# Side-chain swaps in a nanobody against the lactose phosphotransferase system repressor

The target was the lactose phosphotransferase system repressor from Actinomycetes, possibly a single domain of it.

Target sequence: MLPVERHEAIVEAVGTAQAISTDELVRRLGVSAETVRRDLAYLEERGALRRVHGGAAAVADHRPIEPSYSERTMIRHQAKAQLARVAAGLLENGQTVIIDIGTTAVAVAQAIPRAFTGTVITPSLPVAVELADRPGIELLLAGGRVRAGDLACSNAHTKAFFTDVYADIALLGSGGVDAAAGLTDFHLDEIDVRRTIIANSARSYILADSSKLGQVAPYRVCDLSAVNGLITDQNTDPAVAAALEETGGVVMPARPASA

Starting nanobody, numbered sequentially rather than by an antibody scheme: QVQLVESGGALVQPGGSLRLSCAASGFTFSKLFMRWYRQAPGKEREWVAGINNGRGATSYEDSVEGRFTISRDDARNTVYLQMNSLKPEDTAVYYCAAIVHRGGSNTERYWGQGTQVTVSS

Folding the sequences together gives this model.
Amino acid sequence: MLPVERHEAIVEAVGTAQAISTDELVRRLGVSAETVRRDLAYLEERGALRRVHGGAAAVADHRPIEPSYSERTMIRHQAKAQLARVAAGLLENGQTVIIDIGTTAVAVAQAIPRAFTGTVITPSLPVAVELADRPGIELLLAGGRVRAGDLACSNAHTKAFFTDVYADIALLGSGGVDAAAGLTDFHLDEIDVRRTIIANSARSYILADSSKLGQVAPYRVCDLSAVNGLITDQNTDPAVAAALEETGGVVMPARPASA
Amino acid sequence: QVQLVESGGALVQPGGSLRLSCAASGFTFSKLFMRWYRQAPGKEREWVAGINNGRGATSYEDSVEGRFTISRDDARNTVYLQMNSLKPEDTAVYYCAAIVHRGGSNTERYWGQGTQVTVSS
Repeated sequence: MLPVERHEAIVEAVGTAQAISTDELVRRLGVSAETVRRDLAYLEERGALRRVHGGAAAVADHRPIEPSYSERTMIRHQAKAQLARVAAGLLENGQTVIIDIGTTAVAVAQAIPRAFTGTVITPSLPVAVELADRPGIELLLAGGRVRAGDLACSNAHTKAFFTDVYADIALLGSGGVDAAAGLTDFHLDEIDVRRTIIANSARSYILADSSKLGQVAPYRVCDLSAVNGLITDQNTDPAVAAALEETGGVVMPARPASA
Repeated sequence: QVQLVESGGALVQPGGSLRLSCAASGFTFSKLFMRWYRQAPGKEREWVAGINNGRGATSYEDSVEGRFTISRDDARNTVYLQMNSLKPEDTAVYYCAAIVHRGGSNTERYWGQGTQVTVSS
């Protein structure tokens, strides 16, 4: 891989992830940690990214001093664990539960109490891996074409699978949660599956950290009135809260990322 | 048990509209998942649209999305299918279905007798 191609890949990865560790860049690029560190220094000098402890972060138009990468990663990790704990607390023995895709869905799978018994259905390979060996859980993995990144199925076969299953509760992600635009996301095939999941679930809850509140991705999933609640790490968008509550939905805050 | 009676099927020209109704009884309607299926001559019955209980979230088969709308009126124990921009390939017997989910994998499906929709010039 030419240096210019490697530098472009680093900038793209940092921009997509907002922050990324040196170890992850080593794994993605197949080069030494020393090479990654030199590349990060070169790119920071040019203003393409910002170095943080153990990695790199995306730049804004202004470059304020920010907490270390490790502190920010730990805060986001803790926030996902808190959202997942609230979501797992909604589960009751004997239920059929649908768990959606993404890193938050994996956190939900990890948070399911060991005593839980029931059926879990998911299109996510990482969620399925977390639950495959759990006693008391009947696991169903919806098939289809796997999309890289989230390692989840989202094509017409996946939609067809969910057309014929019914759940007591669905735990879902979203690319954006907005008072007027509702739930939005980036990939039409995932949206189609998510709509089917919501239509075939008695109750649906959206797990979305505060970075998703007030955001509008290109494609609409549904109105806020279609879901029973929002699980979030904080409620910094009173318009979203008001819109959801107006329809009888509930906002369920987890503990803030800052304690 | 759940009983379902469809109505509203008719002969209509291409580009036309119809509204199908399905009255349900024998169960708490607000707890039913409601669906429409259709069966063309010589073909297997296929799912068309669904609506959940409670929140009224909907989903559609790809060929009808944007043209068909499923809705429910819990006060009248009725589900509707509004069909716009009808095409000859929409010709079928349309069936209402109610889904009773009792937890786990226990799911019961109840069917109406069907209503004929014919789209021809």

All structures and changes in binding were computed, and none was checked by experiment.

## N to P at position 53, S to L at position 105

Swapping N to P at position 53 in CDR2 and S to L at position 105 in CDR3 was predicted to strengthen binding. The old residues had only grazed the target, whereas P53 rested against target A202 and L105 against target L140 and V165, nonpolar partners suited to leucine. Binder R35 also moved its hydrogen bonds from target T163 and Y166 to A199 and N200. This candidate became the baseline.

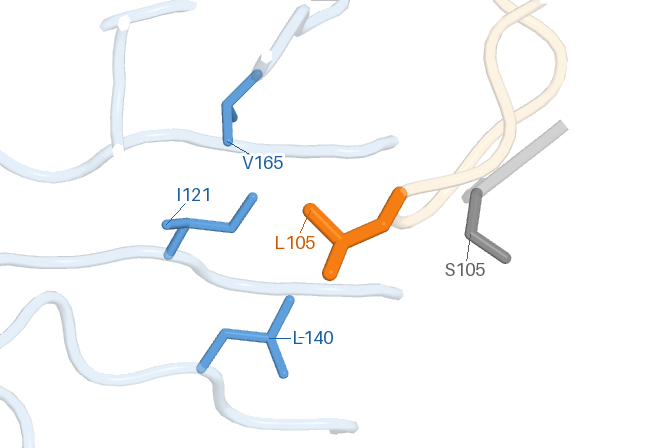
S to L at position 105, with the old side chain gray, the new one orange, and target I121, L140 and V165 blue. Dashes in these pictures mark polar contacts in a single prediction; the text counts only contacts that most of the models share.

## M to F at position 34, G to S at position 104

With M to F at position 34 in CDR1 and G to S at position 104 in CDR3, the nanobody was much less likely to bind, by the model. Neither residue at 34 held a lasting target contact. S104 kept the backbone hydrogen bond to target T96 and added a bond to E138, so the contacts did not explain the loss. Both swaps were dropped.

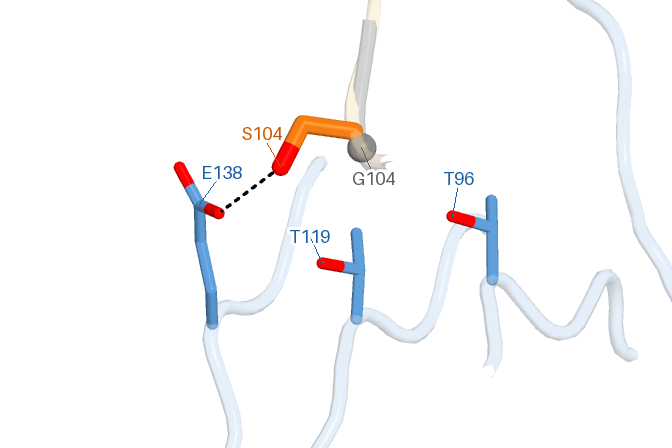
G to S at position 104, beside target T96, T119 and E138.

## I to W at position 99, T to N at position 107

Two CDR3 swaps, I to W at position 99 and T to N at position 107, were predicted to be very harmful. Both original residues had leaned on target Y166, and the candidate could not be placed reliably. Bulky tryptophan may have crowded that ring, or polar asparagine may have covered it poorly. The baseline stood.

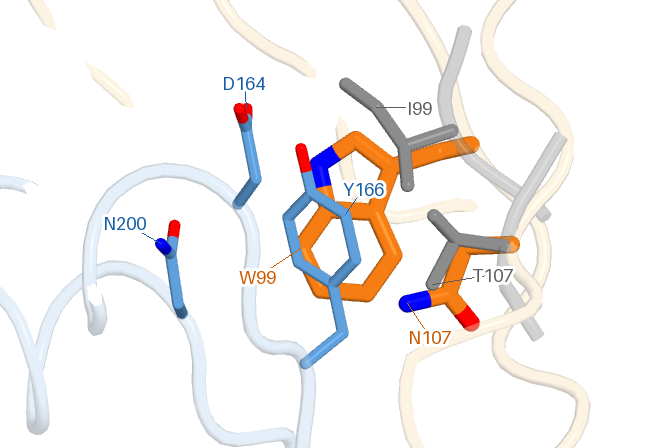
I to W at position 99 and T to N at position 107, with target D164, Y166 and N200.

## P to N at position 53, V to L at position 100

Reverting P to N at position 53 while swapping V to L at position 100 in CDR3 made binding more likely, by the model. N53 only brushed target A202, and position 100 had no steady target contact before or after. Binder R35 returned to target T163 and Y166, framework W47 regained its contact with that threonine, and binder N52 lost a bond to target A199. These trades left the cause unclear, but both swaps entered the baseline.

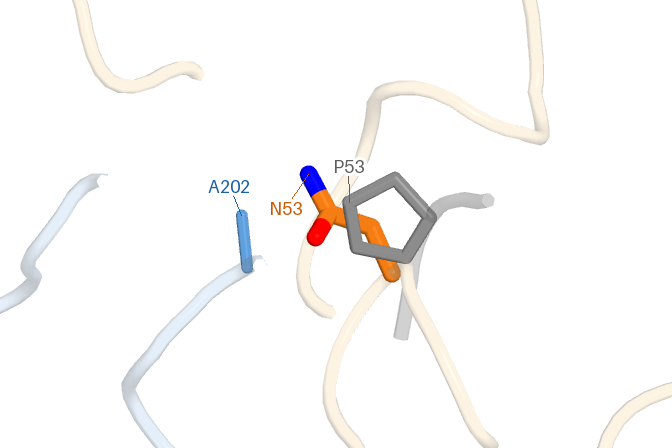
P to N at position 53, next to target A202.

## H to F at position 101, G to S at position 104

Pairing H to F at position 101 with G to S at position 104, both in CDR3, was predicted to weaken binding sharply. H101 had touched target Y166 and hydrogen-bonded to D168, while G104 had bonded to target T96. No dependable pose emerged, and the pair was discarded. Serine at 104, shared with an earlier poor candidate, was the likelier culprit.

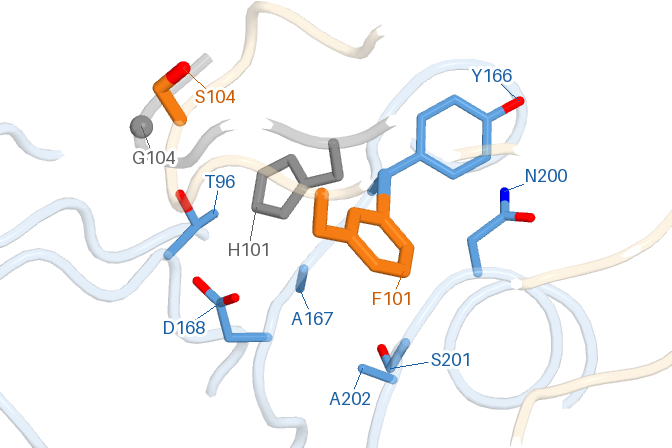
H to F at position 101 and G to S at position 104, near target T96, Y166 and D168.

## G to R at position 104, L to R at position 105

The candidate with G to R at position 104 and L to R at position 105 was far less likely to bind, by the model. R104 formed a salt bridge with target E138, but the backbone bond to target T96 disappeared, as did leucine's packing against target T119 and L140. A charge pair apparently could not replace that close fit, and the baseline stayed.

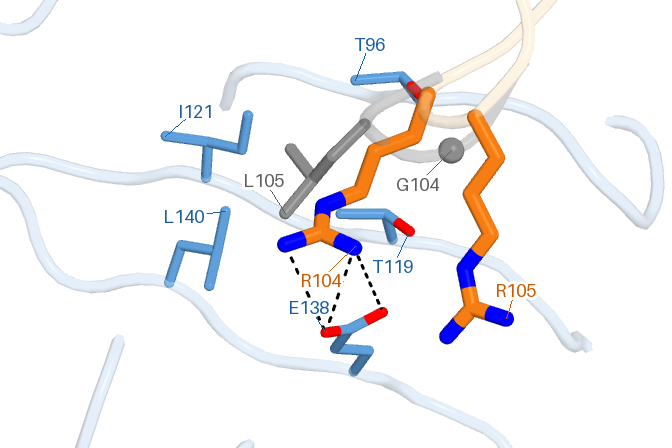
G to R at position 104 and L to R at position 105, with target T96, T119, E138 and L140.

## N to L at position 53, R to P at position 109

Swapping N to L at position 53 and R to P at position 109 was predicted to do great harm. N53 had lightly touched target A202, and R109 in CDR3 had skimmed target D164 and Y166. Losing such faint contacts hardly explained why the pose became uncertain, though proline, which restricts the backbone, may have distorted CDR3. Neither swap was kept.

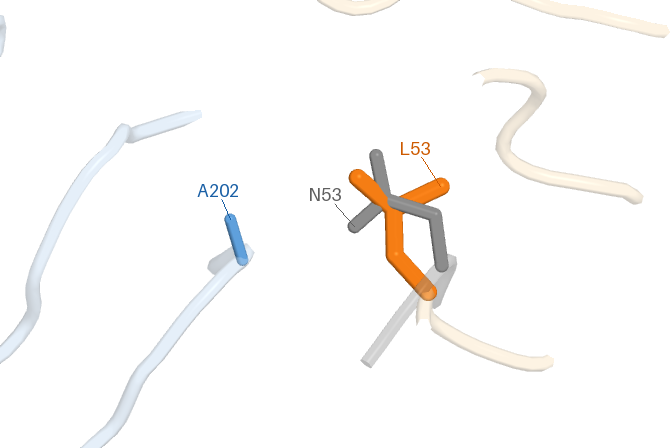
N to L at position 53, beside target A202.

## R to K at position 35, R to Y at position 55

Much weaker binding was predicted for R to K at position 35 in CDR1 with R to Y at position 55 in CDR2. K35 preserved the bonds to target T163 and Y166 and added one to N200. R55, however, had hydrogen-bonded to the target backbone at S225, V227, T247 and G248, while Y55 merely lay against target V227 and N228. Arginine can donate to several carbonyls at once, so its removal was the probable cause. The baseline held.

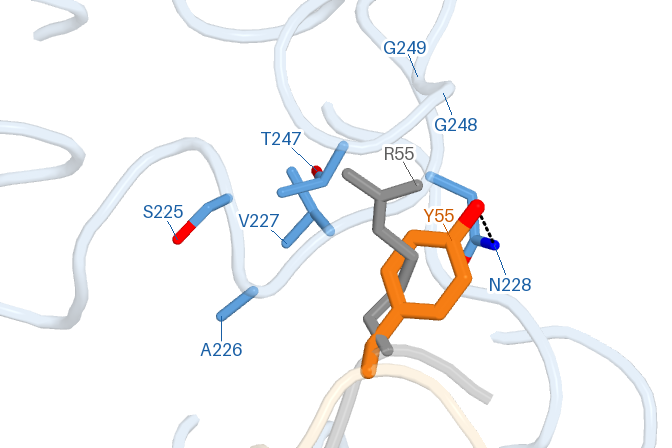
R to Y at position 55, among target S225 to N228 and T247 to G249.

## F to L at position 33, G to L at position 104

Together, F to L at position 33 and G to L at position 104 were predicted to be highly harmful. The ring of F33 in CDR1 had sat against target Y166, N200, S201 and A202. The candidate had no trustworthy pose and was set aside. Leucine may have been too small to replace the ring and too large to replace glycine.

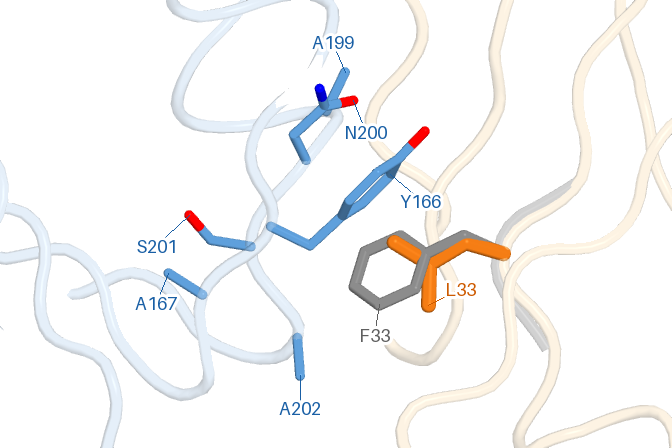
F to L at position 33, overlaid on the baseline pose near target Y166 and A199 to A202.

## G to A at position 104, L to Y at position 105

By the model, G to A at position 104 and L to Y at position 105 made binding far less likely. Y105 met target L140 and hydrogen-bonded to E138, but A104 lost the backbone bond to target T96, and binder R35 lost its bonds to target T163 and Y166. Even a methyl group at 104 may have disturbed the loop, although tyrosine could share the blame. Both swaps were rejected.

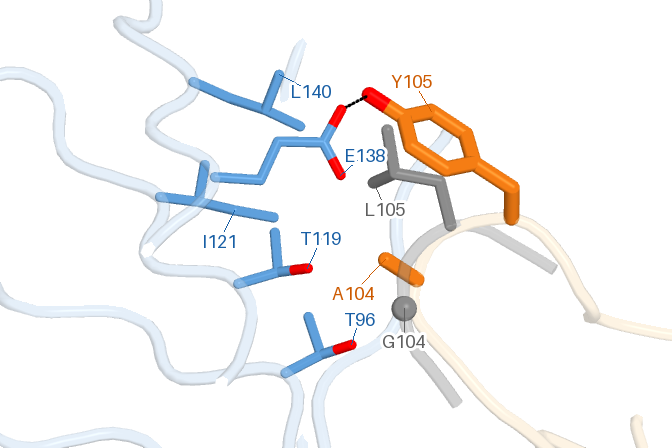
G to A at position 104 and L to Y at position 105, with target T96, T119, E138 and L140.

## R to I at position 55, A to M at position 57

In CDR2, R to I at position 55 and A to M at position 57 were predicted to weaken binding greatly. I55 touched only target N228, and position 57 traded target I198 for A226. Binder R35 and W47 also lost contacts with target T163. Hydrophobic bulk seemed a poor substitute for arginine's hydrogen bonds, and the baseline was unchanged.

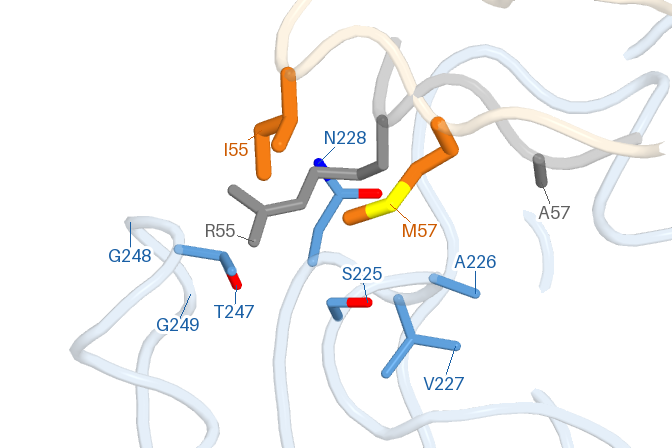
R to I at position 55 and A to M at position 57, near target A226, N228 and T247.

## G to H at position 103, G to L at position 104

Severe harm was predicted from G to H at position 103 and G to L at position 104. In the baseline, G103 had grazed target G94 and T96, and G104 had bonded to that threonine. The candidate lacked a convincing pose and was dropped. This part of CDR3 may have needed glycine's small size or backbone freedom.

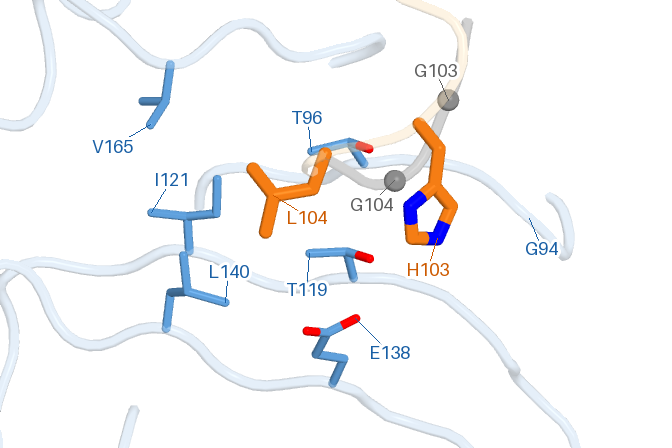
G to H at position 103 and G to L at position 104, overlaid on the baseline pose by target G94, T96 and T119.

## F to M at position 33, I to V at position 51

Combining F to M at position 33 with I to V at position 51 left the nanobody much less likely to bind, by the model. Its placement was uncertain, and neither swap survived. Because I51 in CDR2 had scarcely reached target A199, replacing the well-packed F33 ring with a flexible chain was the more plausible cause.

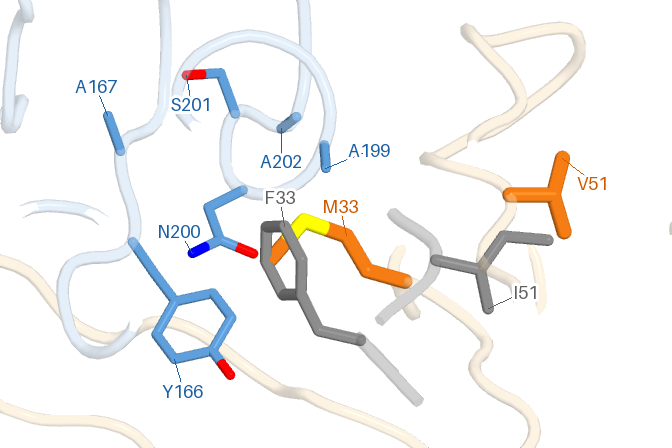
F to M at position 33 and I to V at position 51, with target Y166 and A199 to A202.

## R to Q at position 55, S to Y at position 59

The CDR2 swaps R to Q at position 55 and S to Y at position 59 were predicted to weaken binding substantially. Unlike the loosely engaged serine, Y59 covered target I198 and A199 and bonded to the target backbone. Yet Q55 retained none of arginine's hydrogen bonds, the pose shifted, and binder R35 and W47 let go of target T163. The losses apparently outweighed the gains, and the baseline remained.

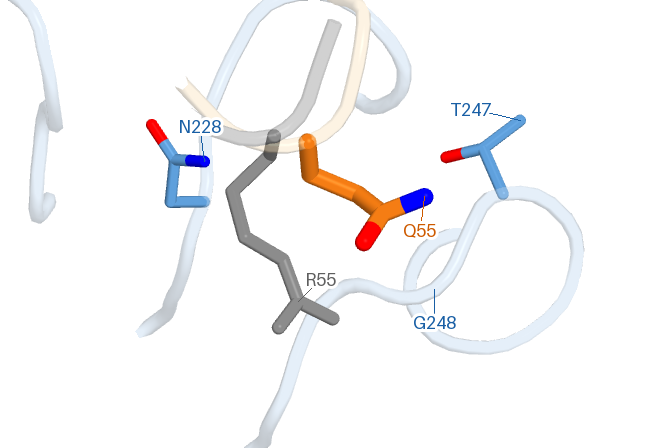
R to Q at position 55, with the old binder overlaid on the new pose near target N228, T247 and G248.

## R to K at position 35, H to F at position 101

Bringing together R to K at position 35 and H to F at position 101 was predicted to be helpful. K35 kept the bonds to target T163 and Y166, added one to N200 and pressed against the tyrosine. F101 gave up histidine's bond to target D168 but spread across target T96, Y166, A167 and D168. Binder W47 also reached target K159.

Both swaps joined the baseline, though neither could be credited alone. Each had appeared in a poor candidate, suggesting that their former partners at 55 and 104 had done the damage.

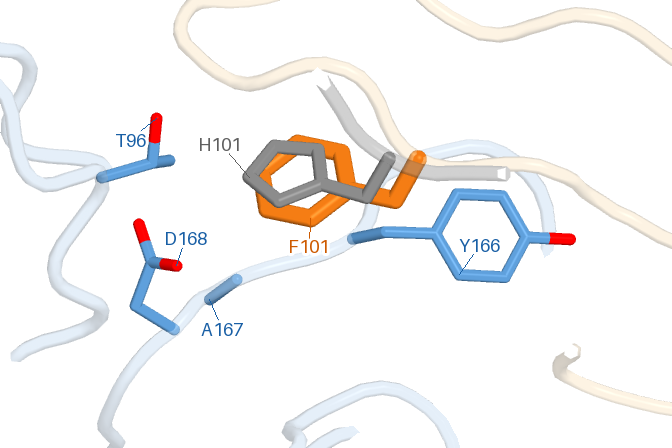
H to F at position 101, with target T96, Y166, A167 and D168.

## R to M at position 55, I to S at position 99

With R to M at position 55 and I to S at position 99, binding was predicted to weaken steeply. No reliable pose was found, and the candidate was discarded. Methionine could not supply arginine's bonds to target S225, V227 and T247, and serine was probably too small to cover target Y166 as isoleucine had.

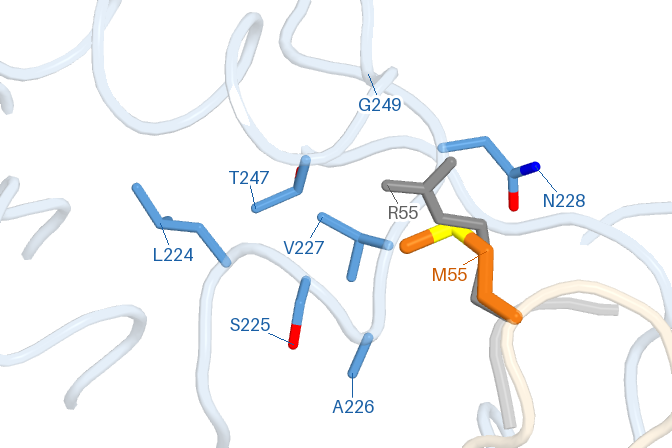
R to M at position 55, overlaid on the baseline pose beside target S225, V227 and T247.

## F to Y at position 101, T to P at position 107

Swapping F to Y at position 101 and T to P at position 107 was predicted to be harmless, with no clear benefit. Both residues still lay against target Y166. Y101 gained hydrogen bonds to target D168 but left T96, while binder N52 and G104 lost backbone bonds to target A199 and T96, respectively. These changes may have cancelled out, and the baseline was retained.

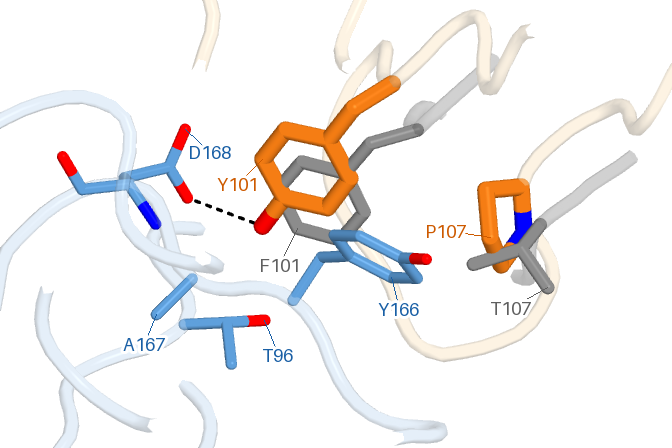
F to Y at position 101 and T to P at position 107, with target T96 and Y166 to D168.

## The resulting design and the target's preferences

The best design overall carried R to K at position 35, V to L at position 100, H to F at position 101 and S to L at position 105. It had a confidently modelled interface and was far more likely to bind than the start, by the model.

Final sequence: QVQLVESGGALVQPGGSLRLSCAASGFTFSKLFMKWYRQAPGKEREWVAGINNGRGATSYEDSVEGRFTISRDDARNTVYLQMNSLKPEDTAVYYCAAILFRGGLNTERYWGQGTQVTVSS

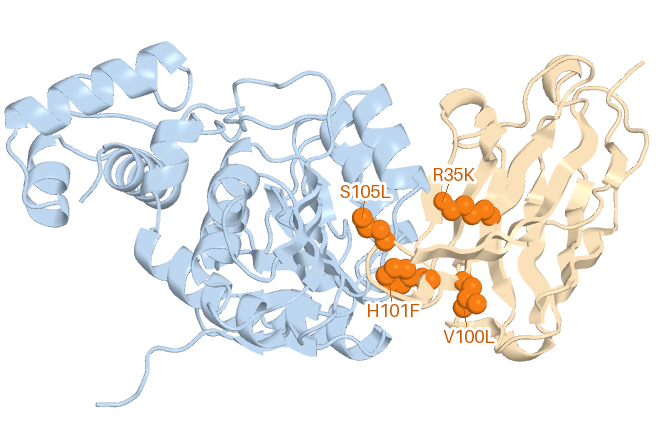
The final complex, with the target pale blue, the binder pale orange and side chains that differ from the start as orange spheres.

The predictions favored surrounding target Y166 with aromatic rings at binder positions 33 and 101, compact side chains at 99 and 107, and a hydrogen-bond donor such as lysine at 35. They also favored arginine at 55, bonding to the target backbone around V227 and T247, glycine at 104 beside target T96, and leucine at 105 against target T119 and L140. Untested supporting contacts included binder N52 on the target backbone near A199, binder W47 on target K159 and T163, and salt bridges from binder D62 and E65 to target K159 and R195.

Since swaps came in pairs, single-position lessons remained inferences. Still, every candidate that replaced binder F33, R55, I99 or G104 was predicted to bind far more weakly, even when it gained contacts. The predictions therefore favored leaving those residues alone and extending nonpolar packing beside them.